# Questioning a minibinder for a tetracyclin repressor-like domain

The starting design is an 83-residue minibinder that lays one strand alongside a strand of its target and rests two helices on the surrounding surface. The target is a tetracyclin repressor-like C-terminal domain-containing protein from Actinomycetes, possibly just one domain of it.

Target sequence: MTFPEVSTELRQSLERHRFSLRPQPDARPGEEIVGVVLEDGGETFHAGRVDHHLGLWSAFAVVRNTGLFRLDEMGRHESFEDAVLDVLMSFTYVE

Starting design: SEELFKKLLAEAKRLQDQFEILLSGNGTVEAGAFLFDKEGNLLEQLYAVDENDIDLLISVIKSESSSDTIYIVLDEDKEIIDN

A model of the two together, with the target as the first chain:
Amino acid sequence: MTFPEVSTELRQSLERHRFSLRPQPDARPGEEIVGVVLEDGGETFHAGRVDHHLGLWSAFAVVRNTGLFRLDEMGRHESFEDAVLDVLMSFTYVE
Amino acid sequence: SEELFKKLLAEAKRLQDQFEILLSGNGTVEAGAFLFDKEGNLLEQLYAVDENDIDLLISVIKSESSSDTIYIVLDEDKEIIDN
């Protein structure tokens, strides 16, 4: 599974903060899903995902709230990179 | 309607499968709760990765529900435990 290229600036930022982009294989026909994953200290944390459907990338950020994981839609973007940035700026790191 | 509910149940199961993939084995989904409007649009997804949080999960999704929404709560085997 592939996904759109990101700018050199974003790629370097992802590498610096140990984020990776991981395509998810169980997307419905006409839908693409790319996970935004943080790996820190041998543990993996999931910042969110971006879903491509009908020409838009929807950004979903993981928000931890009182022991529950909420997957909140932050926005819809024509740009894959903008959707990834929205996830990165919106997720709530584990508390 | 029964047909809408069946469609929403199938969608809820798919969403929970996708969240399990996102976790990539770094936790177990003990339950998922899904809120839809009456047109079938997803409004909210909540997940518990600790069985001790299942009652909280149910309480939260119910408190957010109304006569204009449909909610579904699935266990780890994707069987309905509340709706």

All structures and binding effects here are computed, not measured.

The binder's second strand pairs through the backbones of Gln45 and Tyr47 with target Leu71 and Phe69. Its first helix sets Phe19 against target Phe69, and Leu22 and Leu23 against target His46. Its second helix covers target Leu68. Each mutant is made from the running best and compared with it, and only an improvement is carried forward.

## S24K+Q45R

Does this mutant still hold onto the target as well as before?

Prediction: No, it holds on less well. Binder Ser24 originally grazes target His46, while binder Gln45 lies against target Leu71. The mutant has no reliable pose, so contacts cannot assign the blame.

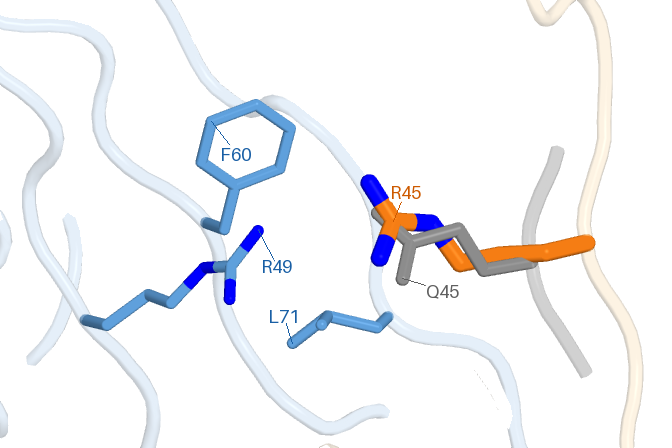
Q45R with target Arg49, Phe60 and Leu71; the old side chain is gray, the new one orange and the target's residues blue. Throughout, dashed lines are the polar contacts of just the one model drawn; the text goes by what most predictions agree on, which may be fewer bonds.

## Q45R+V49A+E76K

Should we worry that these edits might wreck binding?

Prediction: Yes, binding worsens, and the binder's placement becomes uncertain. Beforehand, binder Val49 touches target Phe69, and binder Glu76 has no steady partner. Suspicion falls on the recurring Q45R, perhaps repelled by target Arg49, though it is not tested alone.

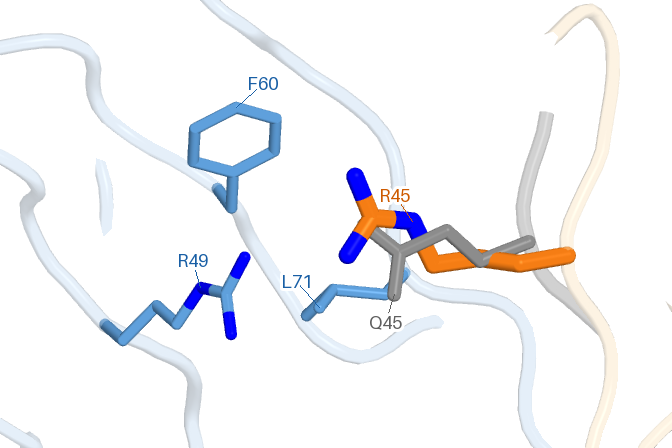
Q45R with target Arg49, Phe60 and Leu71.

## N26S+V49H+L56E

If we make these edits, do we lose affinity?

Prediction: No, affinity is roughly kept. Binder Ser26 only brushes target Thr44, and binder His49 still meets target Phe69, although binder Phe19 no longer does. Binder Glu56 keeps target Leu68 but loses target Thr66. These contacts seem to allow some latitude.

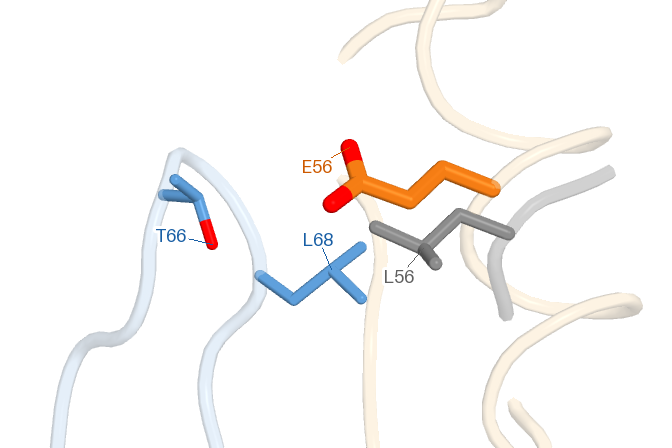
L56E with target Thr66 and Leu68.

## L22V+L56I+L57F

Does this combination reduce binding?

Prediction: Yes, it reduces it, leaving no dependable pose. Binder Leu22 originally rests on target His46, and the other two leucines on target Leu68. All three replacements are hydrophobic, so shape may matter; valine and isoleucine also suit helices less well.

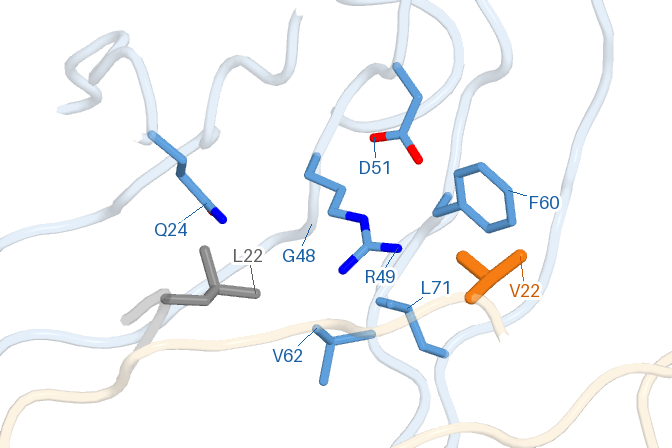
L22V laid onto the earlier design's pose, with target residues including Gly48, Phe60 and Val62.

## L46V+V49E

Would you keep this mutant or drop it?

Prediction: Either way; binding hardly shifts, so the starting design stays. Binder Val46 retains target Arg70 and adds target Leu68, while binder Glu49 still leans on target Phe69. Binder Glu44 now sits near the like-charged target Asp72, possibly offsetting the added packing.

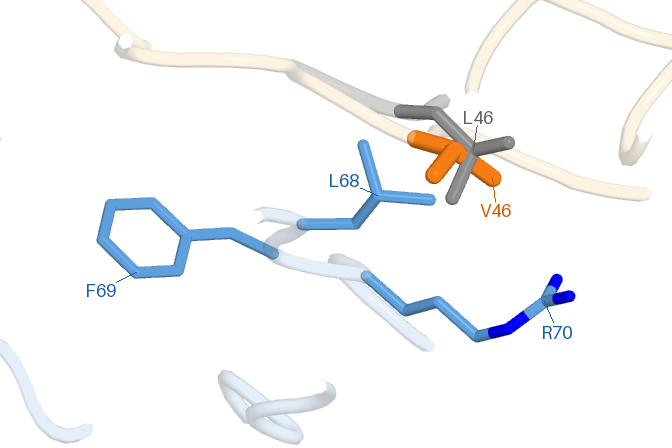
L46V with target Leu68, Phe69 and Arg70.

## D53S

What does D53S do to binding?

Prediction: It leaves binding essentially unchanged. In the binder's second helix, Asp53 skims target Gly67 and Leu68, whereas serine hydrogen-bonds to that glycine's backbone. The new bond may merely replace one with water.

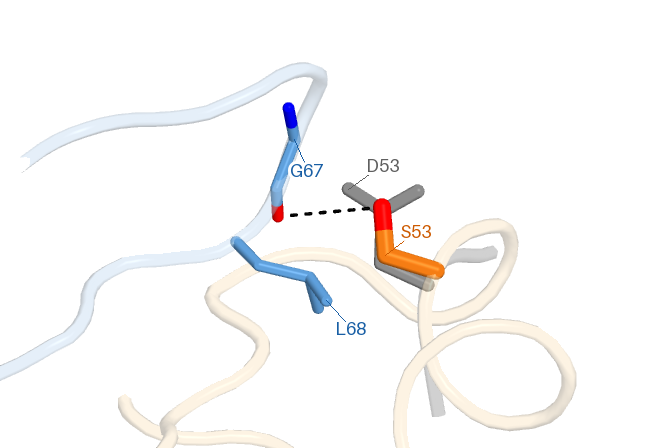
D53S with target Gly67 and Leu68.

## F19Y+L22I+D53E

Does this mutant grip the target as well as the running best?

Prediction: No, it grips less well, and no trustworthy pose emerges. The edits alter the binder's packing partners for target Phe69 and His46, plus a light contact near target Gly67. A beta-branched residue at binder position 22 again accompanies a loss, which is suggestive but not proof.

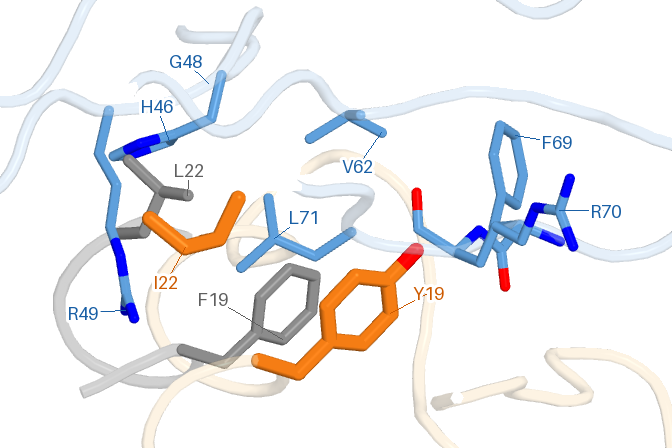
L22I+F19Y with target residues including His46, Val62 and Phe69.

## S24K+L56K

Should we fear for binding with these two lysines?

Prediction: No, they should enhance it, and this becomes the running best. Binder Lys56 keeps leucine's contact with target Leu68 and trades packing on target Thr66 for a hydrogen bond to its backbone. Lysine's long carbon stem and amine tip plausibly serve both roles.

Binder Lys24 only grazes target Arg22. Elsewhere, binder Asn26 gains a hydrogen bond to target Thr44, and both salt bridges to target Arg70 disappear. Neither edit can claim sole credit.

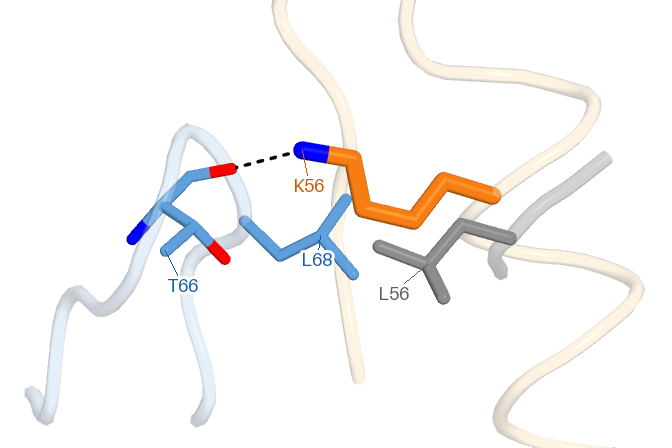
L56K with target Thr66 and Leu68.

## I21Y+E44D+Q45E

Do these edits cost us affinity?

Prediction: Yes, affinity falls. Binder Tyr21 touches target Gln24 and Pro25, as isoleucine does. Binder Asp44 and Glu45 gain salt bridges to target Arg70 and Arg49 respectively, but the aspartate also approaches target Asp72. Repulsion, or the cost of stripping water from charges, may outweigh the bridges.

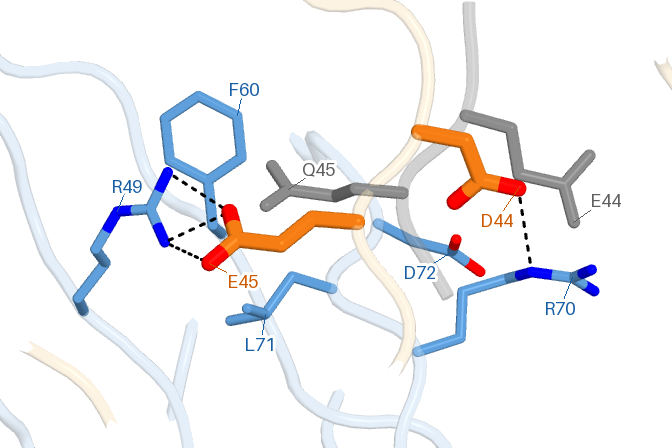
Q45E+E44D with target residues including Arg49, Arg70 and Asp72.

## L15Q+L23M+V49A

Is this one to keep or to drop?

Prediction: Keep it; binding improves greatly, making it the running best. In the binder's first helix, Leu15 scarcely reaches target Arg49, but glutamine hydrogen-bonds to it, a natural pairing of amide and arginine. Binder Met23 retains target His46 and adds target Phe69, which the smaller binder Ala49 still touches. Binder Asn26 shifts its hydrogen bond to the backbone of target Thr44. This mutant alone cannot apportion the gain.

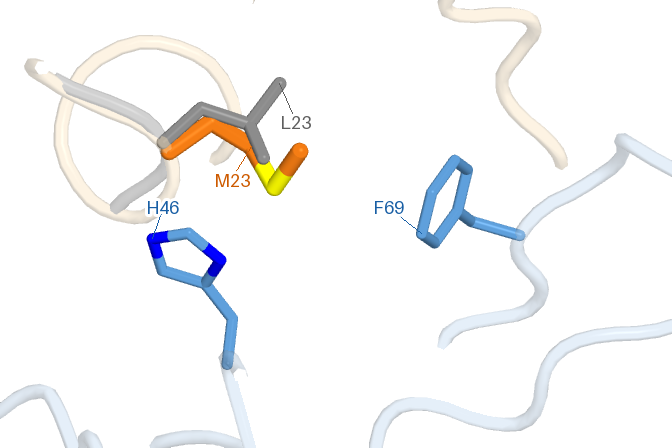
L23M with target His46 and Phe69.

## L46Y

How does L46Y affect binding?

Prediction: It leaves binding about the same. Leucine and tyrosine both lie against target Arg70 from the binder's second strand, and the larger ring finds no new partner.

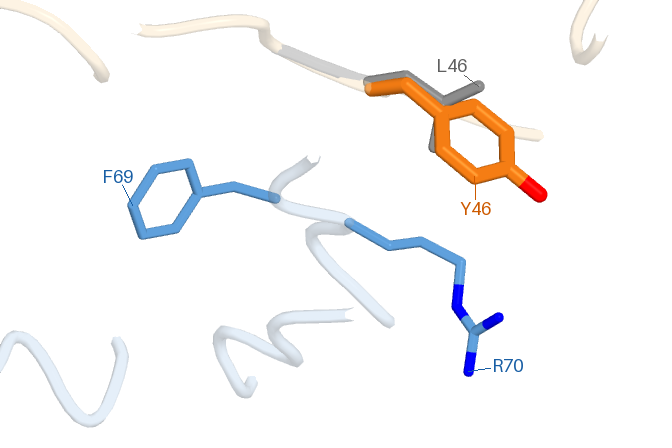
L46Y with target Phe69 and Arg70.

## K56N

Does K56N hold on as well as before?

Prediction: Yes, about as well, so lysine stays. Binder Asn56 preserves the hydrogen bond to the backbone of target Thr66 but gives up target Leu68. That packing appears dispensable while the bond remains.

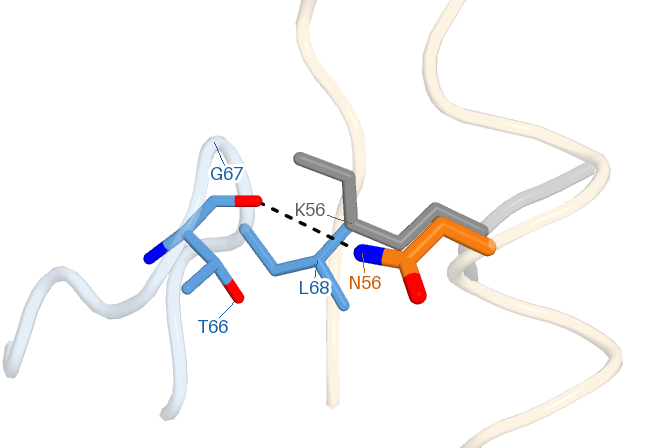
K56N with target Thr66, Gly67 and Leu68.

## R14D+Q18H+D53N

Is there reason to worry about this trio?

Prediction: Yes, binding worsens sharply. Binder Asp14 turns a like-charge encounter with target Arg28 into a salt bridge, and binder Asn53 stays against target Gly67. However, binder Gln18 hydrogen-bonds to target Gln24 and the backbones of target Pro25 and Asp26; histidine keeps only the packing on target Ile33. Losing that network is the likeliest cause, though the edit is not isolated.

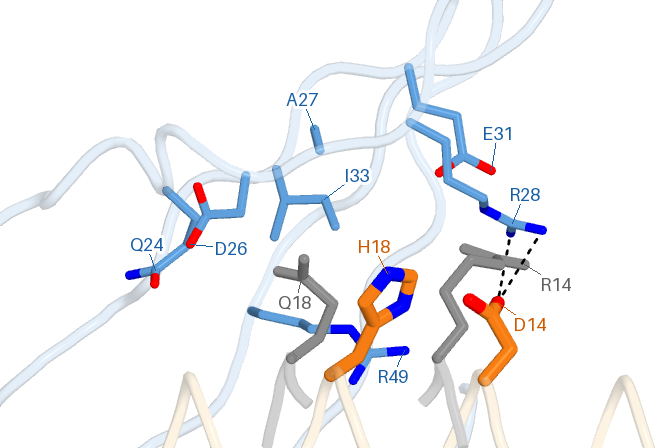
Q18H+R14D with target residues including Gln24, Asp26, Arg28 and Ile33.

## L57W

If we make L57W, do we lose affinity?

Prediction: Yes, affinity falls. Binder Trp57 still meets target Leu68, but its bulk seems to displace its neighbours. Binder Lys56 loses target Thr66 and Leu68, while binder Ala49 exchanges packing on target Phe69 for a backbone hydrogen bond with target Gly67.

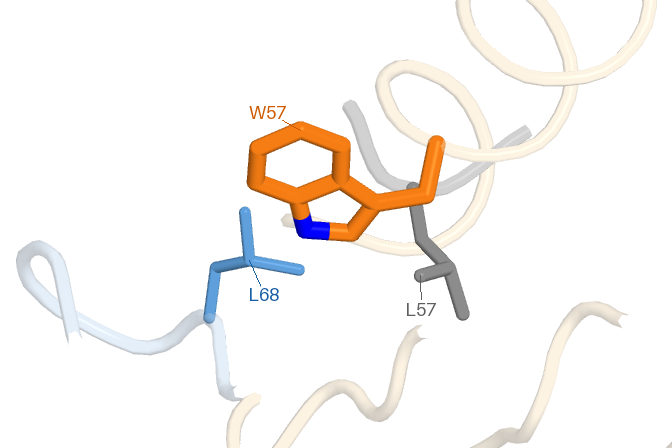
L57W with target Leu68.

## F19L

Does F19L reduce binding?

Prediction: Yes, it reduces it. Binder Leu19 still touches target Phe69, and the binder's second strand even gains packing, so the contacts do not explain the loss. An aromatic ring may simply fit this patch better.

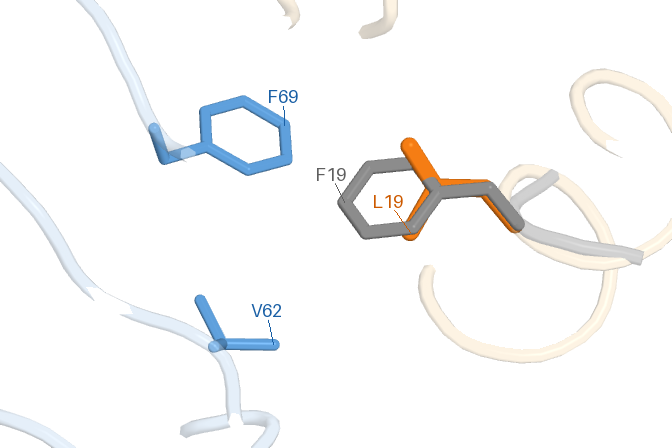
F19L with target Val62 and Phe69.

## L22G+A49V+K56F

Would you keep these edits or drop them?

Prediction: Drop them; binding suffers badly, and the binder cannot be placed reliably. Glycine removes the binder side chain covering target His46 and Gly48 and may loosen the helix. Phenylalanine cannot make lysine's hydrogen bond to target Thr66, and valine restores bulk beside target Phe69. Any of these could contribute.

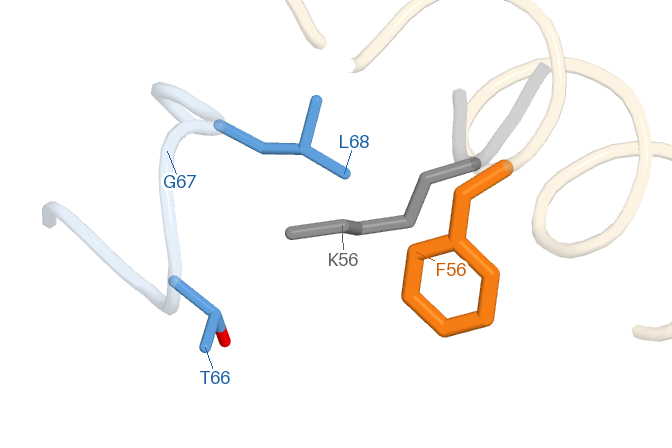
K56F laid onto the earlier design's pose, with target Thr66, Gly67 and Leu68.

## Q15I+A48N

What does this pair do to binding?

Prediction: It impairs binding severely, with no convincing pose. Isoleucine cannot reproduce the hydrogen bond from binder Gln15 to target Arg49. Asparagine might also crowd target Gly67 and Leu68, which binder Ala48 only skims.

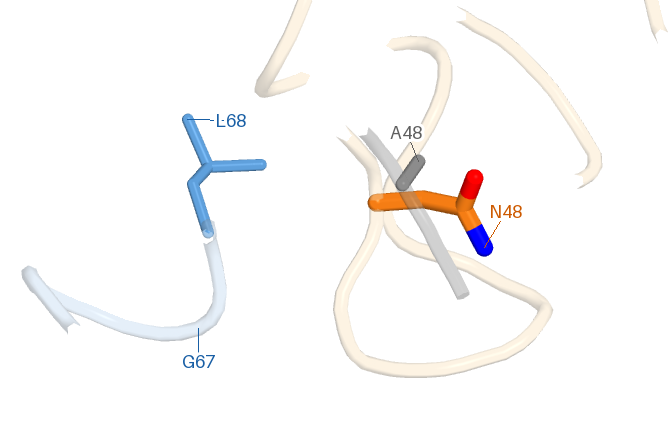
A48N with target Gly67 and Leu68.

## M23L

With leucine restored, does the binder hold on as well as before?

Prediction: Yes, and even better, so this becomes the running best. Binder Leu23 keeps target His46 but lets go of target Phe69, and binder Asn26 loses its hydrogen bond to target Thr44. Lost contacts do not explain a gain; perhaps the less flexible leucine costs less to fix in place. The earlier leap therefore probably comes from L15Q, V49A or both.

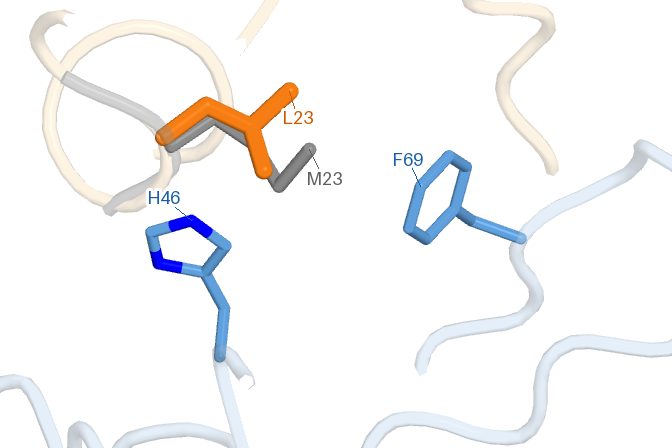
M23L with target His46 and Phe69.

## What does this target want?

The overall best carries L15Q+S24K+V49A+L56K and is predicted to bind far better than the start, with a confidently modelled interface.

Final design: SEELFKKLLAEAKRQQDQFEILLKGNGTVEAGAFLFDKEGNLLEQLYAADENDIDKLISVIKSESSSDTIYIVLDEDKEIIDN

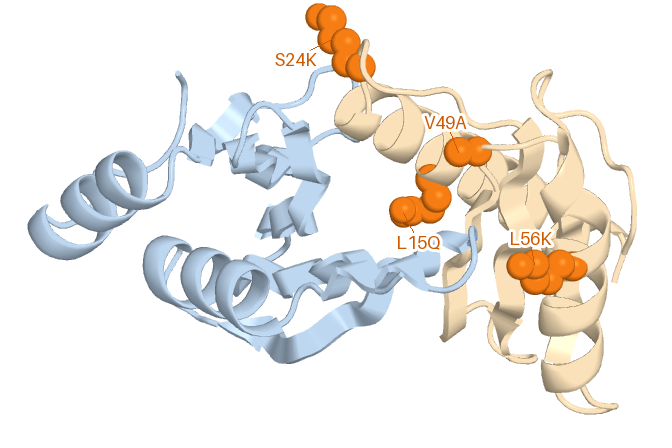
The final complex, with the target pale blue, the binder pale orange and side chains that differ from the start as orange spheres.

The predictions favor a binder whose strand pairs with target Phe69 and Leu71 while its first helix combines hydrogen bonds with hydrophobic packing. That helix offers Gln15 to target Arg49, Gln18 to the target's Gln24–Asp26 loop, aromatic Phe19 to target Phe69, and leucines at 22 and 23 to target His46.

In the binder's second helix, they favor Leu57 against target Leu68 and a hydrogen-bond donor, lysine or asparagine, at 56. Binder positions 46 and 49 appear more forgiving.

They disfavor tryptophan at binder position 57 and leucine at 19, and prefer leucine to methionine at 23. Replacing binder Gln15, Gln18, Leu22 or Gln45 also looks risky, though that evidence comes from combined edits. Extra salt bridges are no guarantee of better predicted binding.